# Side-chain replacements in a minibinder against a DUF695 protein

The target is a DUF695 domain-containing protein from Bacteroidota, and the sequence here may be one domain of it. The binding site spans several strands and the surrounding loops and helices, mixing aromatic side chains with polar and charged groups.

Target sequence: MSWDLYVQDWGDFDSLEQIPGDFEPKPIGNRSELIDKIEVAEPTVDFTNPSWGLLENEFFSIEFNMGDSELSDGFVMHVRGNELAIPCIGNILDSLNLKAADGSTPEFFDVVKSKKNMKKWIDYRNSILNK

Starting minibinder, 63 residues: QSFYERPGFDVPRYFGLDEYPDPESRRRYLEFLARLFRHFGERYPDEHSAALLRAVEAYMARQ

The two are predicted to dock like this:
């Protein structure tokens, strides 16, 4: 089970509720350019497979599902571990100048708020793994 | 069977539906989640996103 963040050009909306049901993202660049910017923000990330990046340390991991298309309209981050991932994710999104939708709450990722949201996700995971 | 499709997986709790006290707002948010998971599942396939979509759709069908 992972905490999932959905990256694309989400436009100028302030919240997920404002996004029209027919919203279609514009391409954000070539996959290699996105990878370069991710690597600038977090140089330890491993994109040996450009479709599937891995950033891993003793506290957290992030898998990057970049897709197979040369022209990209986004990617997915699968986050596991503790809240120390949050500053890392913030650096990546700042490098890309993009927003991420949080798949476990009705909010865009925000460094301050997402610590609380990730904690809710961790608590739920622990509650069902103890069954 | 995926973690998200087990009988113990609590869809309302996982997705924070308690932040939407009325049924119409909950329905709109669930529909948004389904569109999100479908959109990314088509472009960035993985079993994780597919399982989330199935869990949301199964929950909506029971409502």
């Amino acid at each position: 089970m992972s905490w999932d963040l959905y990256v694309q050009d989400w436009g100028d909306f302030d919240s997920l509720e404002q996004i029209p049901g027919d919203f279609e993202p514009k391409p954000i660049g070539n996959r290699s350019e996105l990878i370069d910017k991710i690597e600038v923000a977090e140089p330890t990330v491993d994109f040996t497979n450009p479709s599937w990046g891995l950033l891993e340390n003793e506290f957290f991991s992030i898998e990057f599902n970049m897709g197979d298309s040369e022209l990209s309209d986004g990617f997915v981050m699968h986050v596991r571990g503790n809240e120390l991932a949050i500053p890392c994710i913030g650096n990546i999104l700042d490098s890309l100048n993009l927003k991420a939708a949080d798949g476990s709450t009705p909010e865009f990722f925000d460094v301050v708020k997402s610590k609380k949201n990730m904690k809710k996700w961790i608590d739920y995971r622990n509650s069902i793994l103890n069954k | 069977q995926s973690f998200y499709e087990r009988p113990g997986f609590d869809v309302p709790r996982y997705f924070g539906l308690d932040e939407y006290p009325d049924p119409e707002s909950r329905r709109r948010y669930l529909e948004f989640l389904a569109r999100l998971f479908r959109h990314f599942g088509e472009r960035y396939p993985d079993e994780h996103s597919a399982a989330l979509l199935r869990a949301v759709e199964a929950y909506m069908a029971r409502q």

All structures and outcomes here are computed rather than measured. Each variant is compared with the parent sequence, meaning the best design up to that point. Replacements are always in the binder.

## 1. R13E+Y44H

Binder Arg13, in helix 1, rests against target Tyr124. Binder Tyr44, in helix 2, covers target Asn65 to Gly67 and Gly74 to Val76, with hydrogen bonds to Asn65, Asp73 and Gly74.

For R13E+Y44H, predicted binding to the target is lower. The complex cannot be modelled reliably, so the new contacts are unknown, and neither replacement can be singled out.

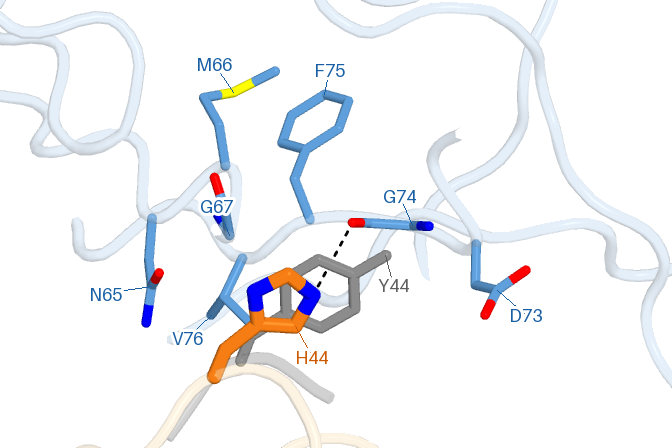
Y44H, with the old side chain gray, the new one orange, and target residues including Asn65 and Asp73 blue. Only one of the repeated predictions is pictured each time, with dashes for its possible hydrogen bonds; the text goes by what most predictions agree on, which may be fewer bonds.

## 2. F3D

Phe3, in the binder's opening loop, touches target Met1 and Ile128.

The short version for F3D: likely no change in predicted binding. Asp3 loses Ile128 but stays against Met1 and hydrogen-bonds to its backbone, which may compensate. The parent sequence keeps Phe3.

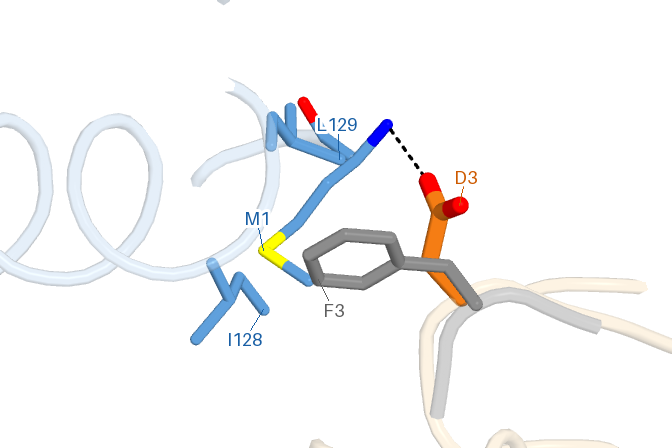
F3D beside target Met1, Ile128 and Leu129.

## 3. Y20L

Binder loop residue Tyr20 hydrogen-bonds to target Glu17 and lies against Pro106.

Here's the takeaway for Y20L: predicted binding improves greatly. Leu20 touches both residues without the hydrogen bond, and neighbouring binder Glu19 gains one to target Thr105. A smaller nonpolar side chain may let this loop settle better. Y20L is carried forward.

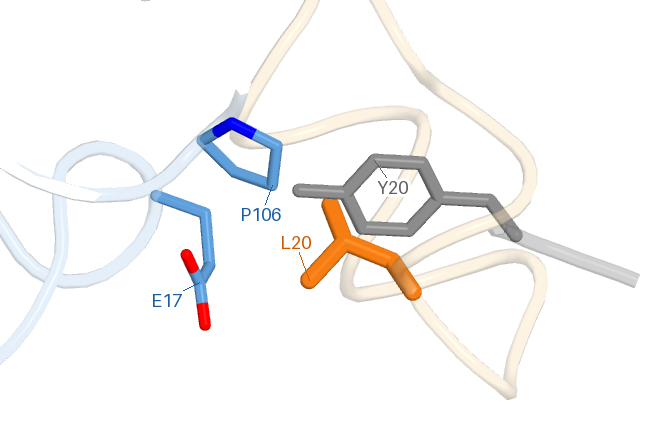
Y20L with target Glu17 and Pro106.

## 4. D18E

Asp18, in the same binder loop, has no consistent contact with the target.

Under D18E, the interface is expected to become neither stronger nor weaker. Glu18 also finds no lasting partner, and keeping the charge probably makes this a mild change. Asp18 stays.

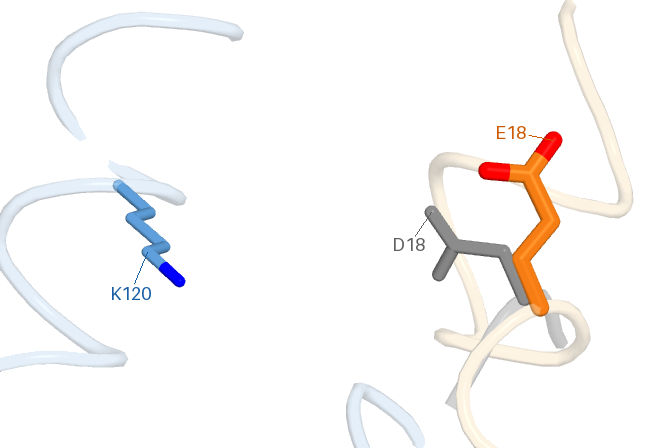
D18E shown with target Lys120.

## 5. F37T

Phe37, in binder helix 2, sits against target Tyr6.

Carrying F37T, the design is predicted to be a much weaker binder than the parent sequence. Thr37 only grazes Tyr6. A short, branched side chain probably cannot replace the contact between two aromatic rings, and threonine is also less comfortable in a helix.

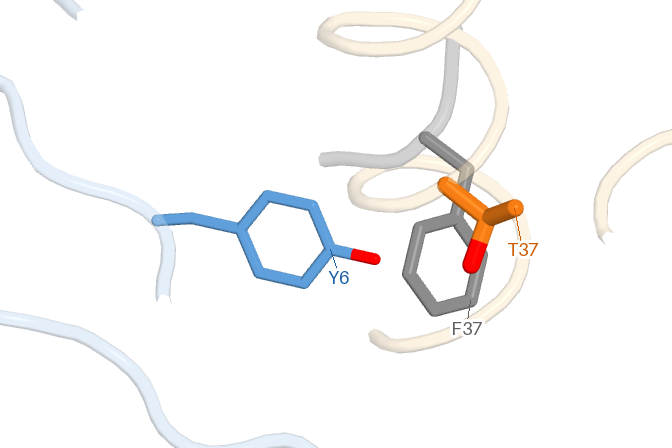
F37T next to target Tyr6.

## 6. Y44S

Binder Tyr44 spreads over the target's Asn65 to Gly67 stretch and hydrogen-bonds to Asn65, Asp73 and Gly74.

According to the prediction, Y44S makes the binder no better or worse at holding the target. Ser44 has only a hydrogen bond to Asn65, while binder His39 gains one to target Gln8. The ring apparently contributes less than its broad footprint suggests, or other contacts compensate. Tyr44 stays.

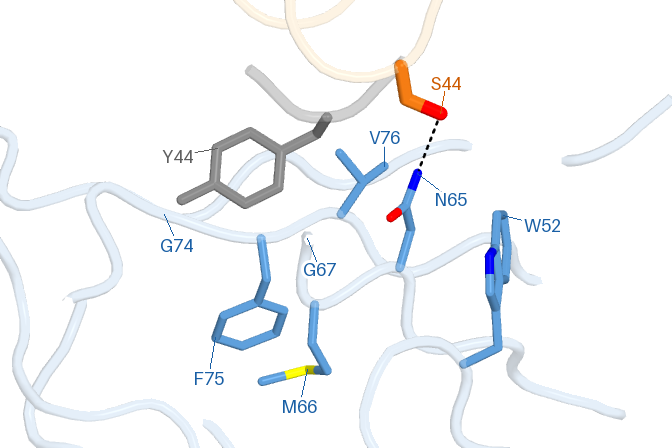
Y44S among target residues including Trp52, Asn65 and Phe75.

## 7. F37D

This variant puts an acid in place of binder Phe37, the helix 2 partner of target Tyr6.

For F37D, computed binding is far lower, and no dependable bound arrangement emerges. Together with F37T, this suggests that the position needs a large hydrophobic side chain, whether to meet Tyr6 or to support the binder's fold.

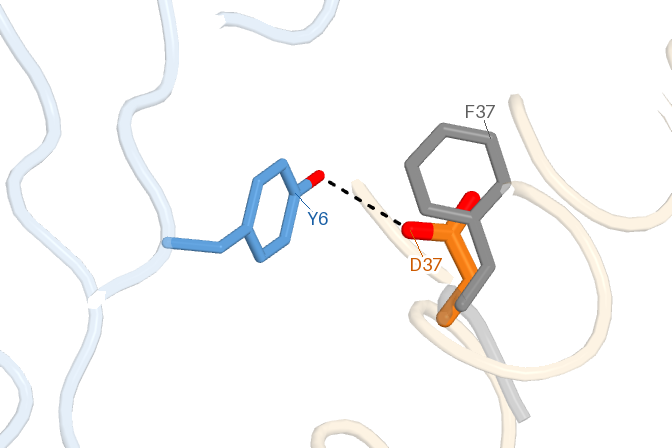
F37D next to target Tyr6.

## 8. L20F+Y44T

Binder Leu20 touches target Glu17 and Pro106, while binder Tyr44 covers the patch around target Asn65 and Gly74.

The short version for L20F+Y44T: much worse predicted binding. There is no trustworthy model of the contacts. Since position 44 tolerates serine and position 20 prefers leucine to tyrosine, the returning ring is a reasonable suspect, but this pair does not isolate it.

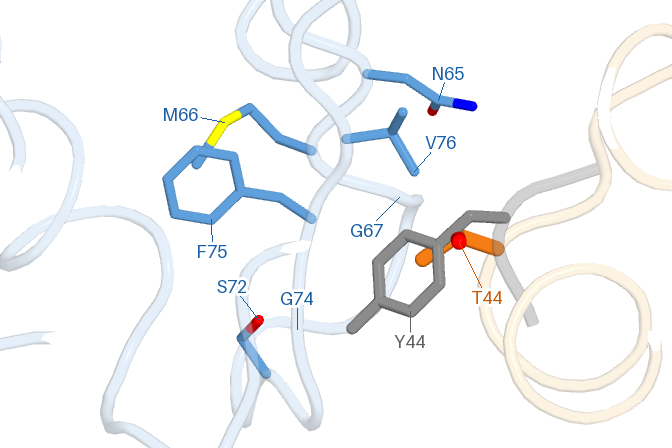
Y44T with target residues including Asn65, Gly74 and Phe75.

## 9. F9Y

Binder loop residue Phe9 makes only glancing contact with target Tyr124 and Ile128.

Here's the takeaway for F9Y: modelled binding deteriorates sharply. Tyr9 lies against Tyr124, and the contacts do not explain why an added hydroxyl costs so much.

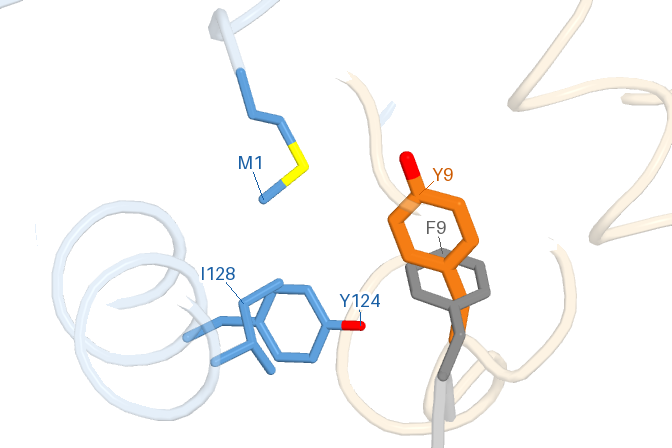
F9Y near target Met1, Tyr124 and Ile128.

## 10. F3L

In this parent sequence, binder Phe3 meets a hydrophobic cluster of target Met1, Ile128 and Leu129.

Under F3L, the interface is predicted to stay about as strong. Leu3 reaches the same residues, so an aromatic ring seems unnecessary here. Phe3 is retained.

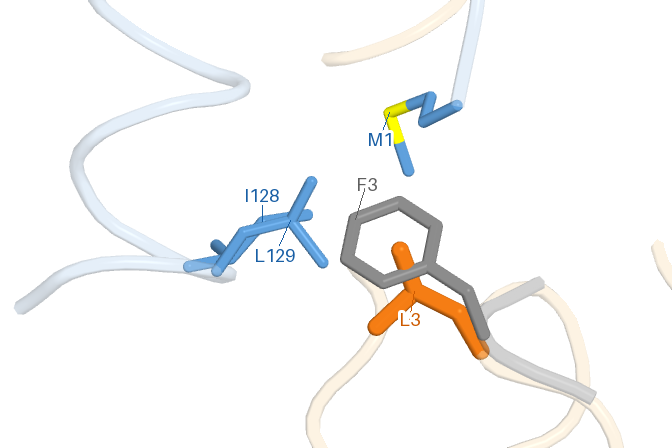
F3L beside target Met1, Ile128 and Leu129.

## 11. P45G

Pro45, in the loop just after binder helix 2, brushes target Trp52 and Asn65.

Carrying P45G, the design is predicted to be a much stronger binder than the parent sequence. Gly45 itself only skims Asn65, but binder Tyr14 and Arg35 gain hydrogen bonds to the target backbone at Ser2 and Pro20, respectively. Releasing proline's backbone constraint may let the helices seat better. P45G joins Y20L in the parent sequence.

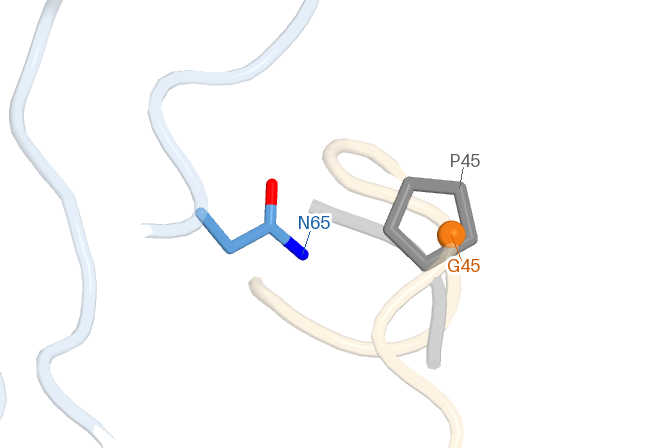
P45G near target Asn65.

## 12. R13L+L36Y

Binder Arg13 contacts target Tyr124, and Leu36, in binder helix 2, nestles against target Tyr6 and Trp10.

According to the prediction, R13L+L36Y makes the binder much worse at holding the target. Both new residues keep those partners, and Tyr36 also reaches target Ala101. The larger, more polar ring may fit poorly, but losing Arg13 could matter too.

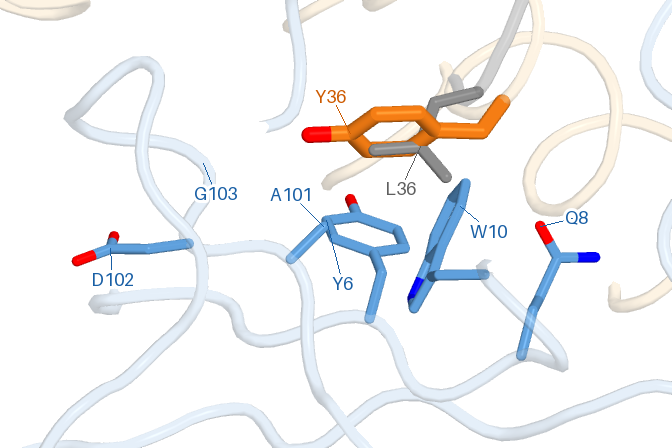
L36Y among target residues including Tyr6, Trp10 and Ala101.

## 13. L20K+Y44E

Binder Leu20 lies against target Glu17 and Pro106, and binder Tyr44 has target Asp73 among its hydrogen-bond partners.

For L20K+Y44E, predicted binding is far lower. Lys20 forms a salt bridge with Glu17, but Glu44 brings negative charge close to Asp73, and binder Glu19 loses its hold on target Thr105 and Pro106. Repulsion, a disturbed loop or both may outweigh the new ion pair.

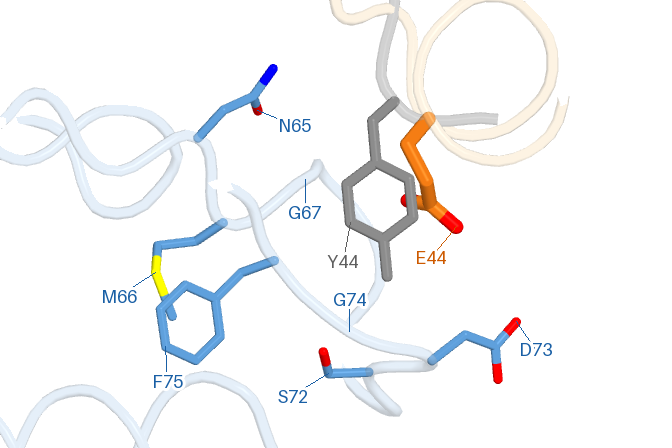
Y44E with target residues including Asn65 and Asp73.

## 14. R35T

From binder helix 2, Arg35 hydrogen-bonds to the backbone of target Ile19 and Pro20 and touches Gly21.

The short version for R35T: likely worse binding, by the computation. Thr35 loses those bonds and scarcely reaches Gly21, probably because it is too short to span the gap to this target loop.

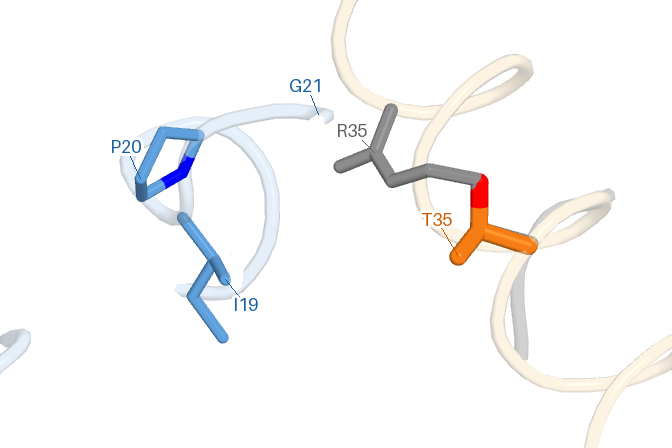
R35T beside target Ile19, Pro20 and Gly21.

## 15. F9H+H48R

Binder Phe9 now rests on target Tyr124. His48, in binder helix 3, hydrogen-bonds to target Ser2 and Arg80 and touches His78.

Here's the takeaway for F9H+H48R: predicted binding holds steady. His9 has no persistent contact, while Arg48 gains a salt bridge to target Asp4 but approaches the positively charged Arg80. Gains and losses may cancel. Neither replacement is kept.

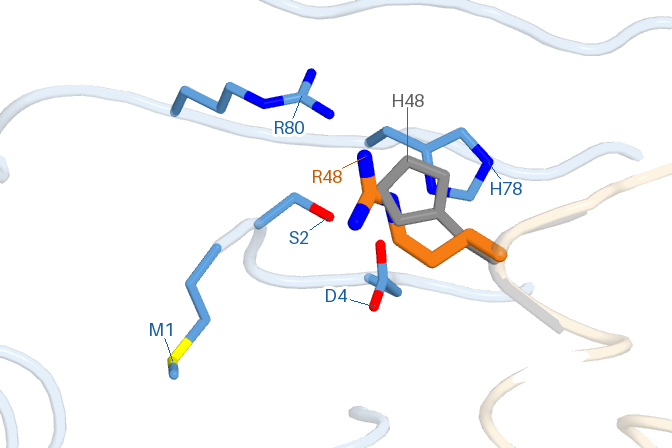
H48R with target residues including Asp4, His78 and Arg80.

## 16. G16S+E19L

Both positions lie in the loop after binder helix 1. Gly16 lightly touches target Ser104, Pro106 and Lys120. Binder Glu19 hydrogen-bonds to target Thr105, contacts Pro106 and pairs with Lys120, but sits near the negative Glu107.

Under G16S+E19L, the interface is predicted to become stronger. Ser16 hydrogen-bonds to the Ser104 backbone and touches Thr105. Leu19 keeps the Pro106 contact without the like-charge encounter, and binder Asp18 pairs with Lys120 in the resulting model. Either replacement, or both, could account for the gain, and both are kept.

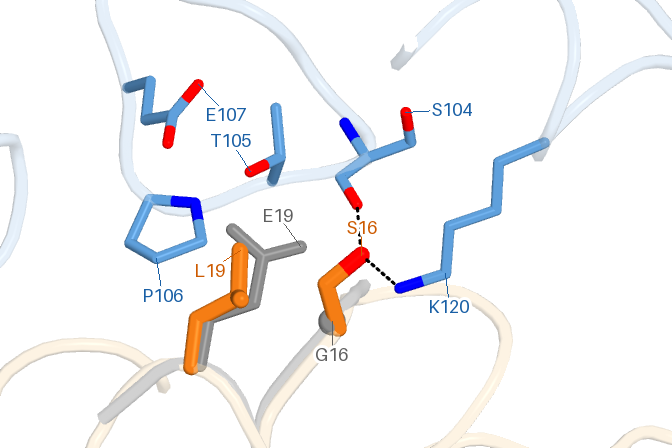
G16S+E19L with target Ser104, Thr105, Pro106, Glu107 and Lys120.

## What this target wants from a binder

The best design overall carries G16S+E19L+Y20L+P45G. Its interface is modelled with confidence, and its predicted binding is far better than that of the start.

Final sequence: QSFYERPGFDVPRYFSLDLLPDPESRRRYLEFLARLFRHFGERYGDEHSAALLRAVEAYMARQ

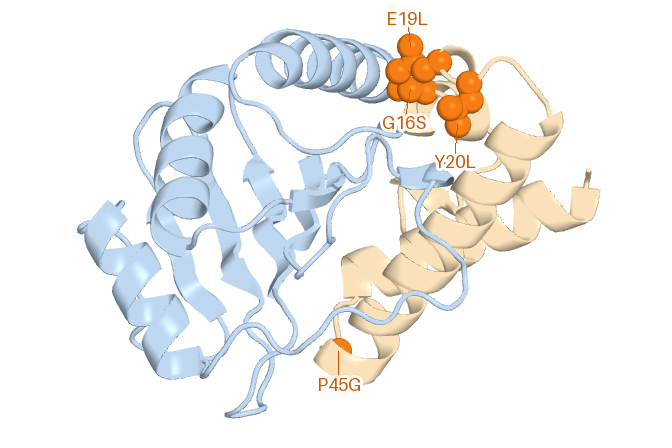
The final complex, with the target pale blue, the binder pale orange and the side chains that differ from the start as orange spheres.

The predictions favor a hydrophobic face on binder helix 2, where Phe32, Leu36, Phe37 and Phe40 cover the region around target Tyr6 and Trp10. The evidence is clearest for Phe37, where both small polar replacements are very costly. Position 35 appears to need a long hydrogen-bond donor such as arginine. Binder Tyr14, Tyr29 and Asp46 also make hydrogen bonds across the interface, though no variant tests them.

Near target Pro106, the predictions favor leucine at binder position 20, along with Ser16 and Leu19 as a pair. They also prefer flexible glycine to proline at position 45. Position 3 is tolerant, and Tyr44 can shrink to serine despite its many contacts.

Besides small polar residues at binder position 37, the predictions argue against tyrosine at 9 and threonine at 35. With less certainty, because these come from paired replacements, they also discourage phenylalanine or lysine at 20, tyrosine at 36, removing Arg13, and an acid at 44 facing target Asp73.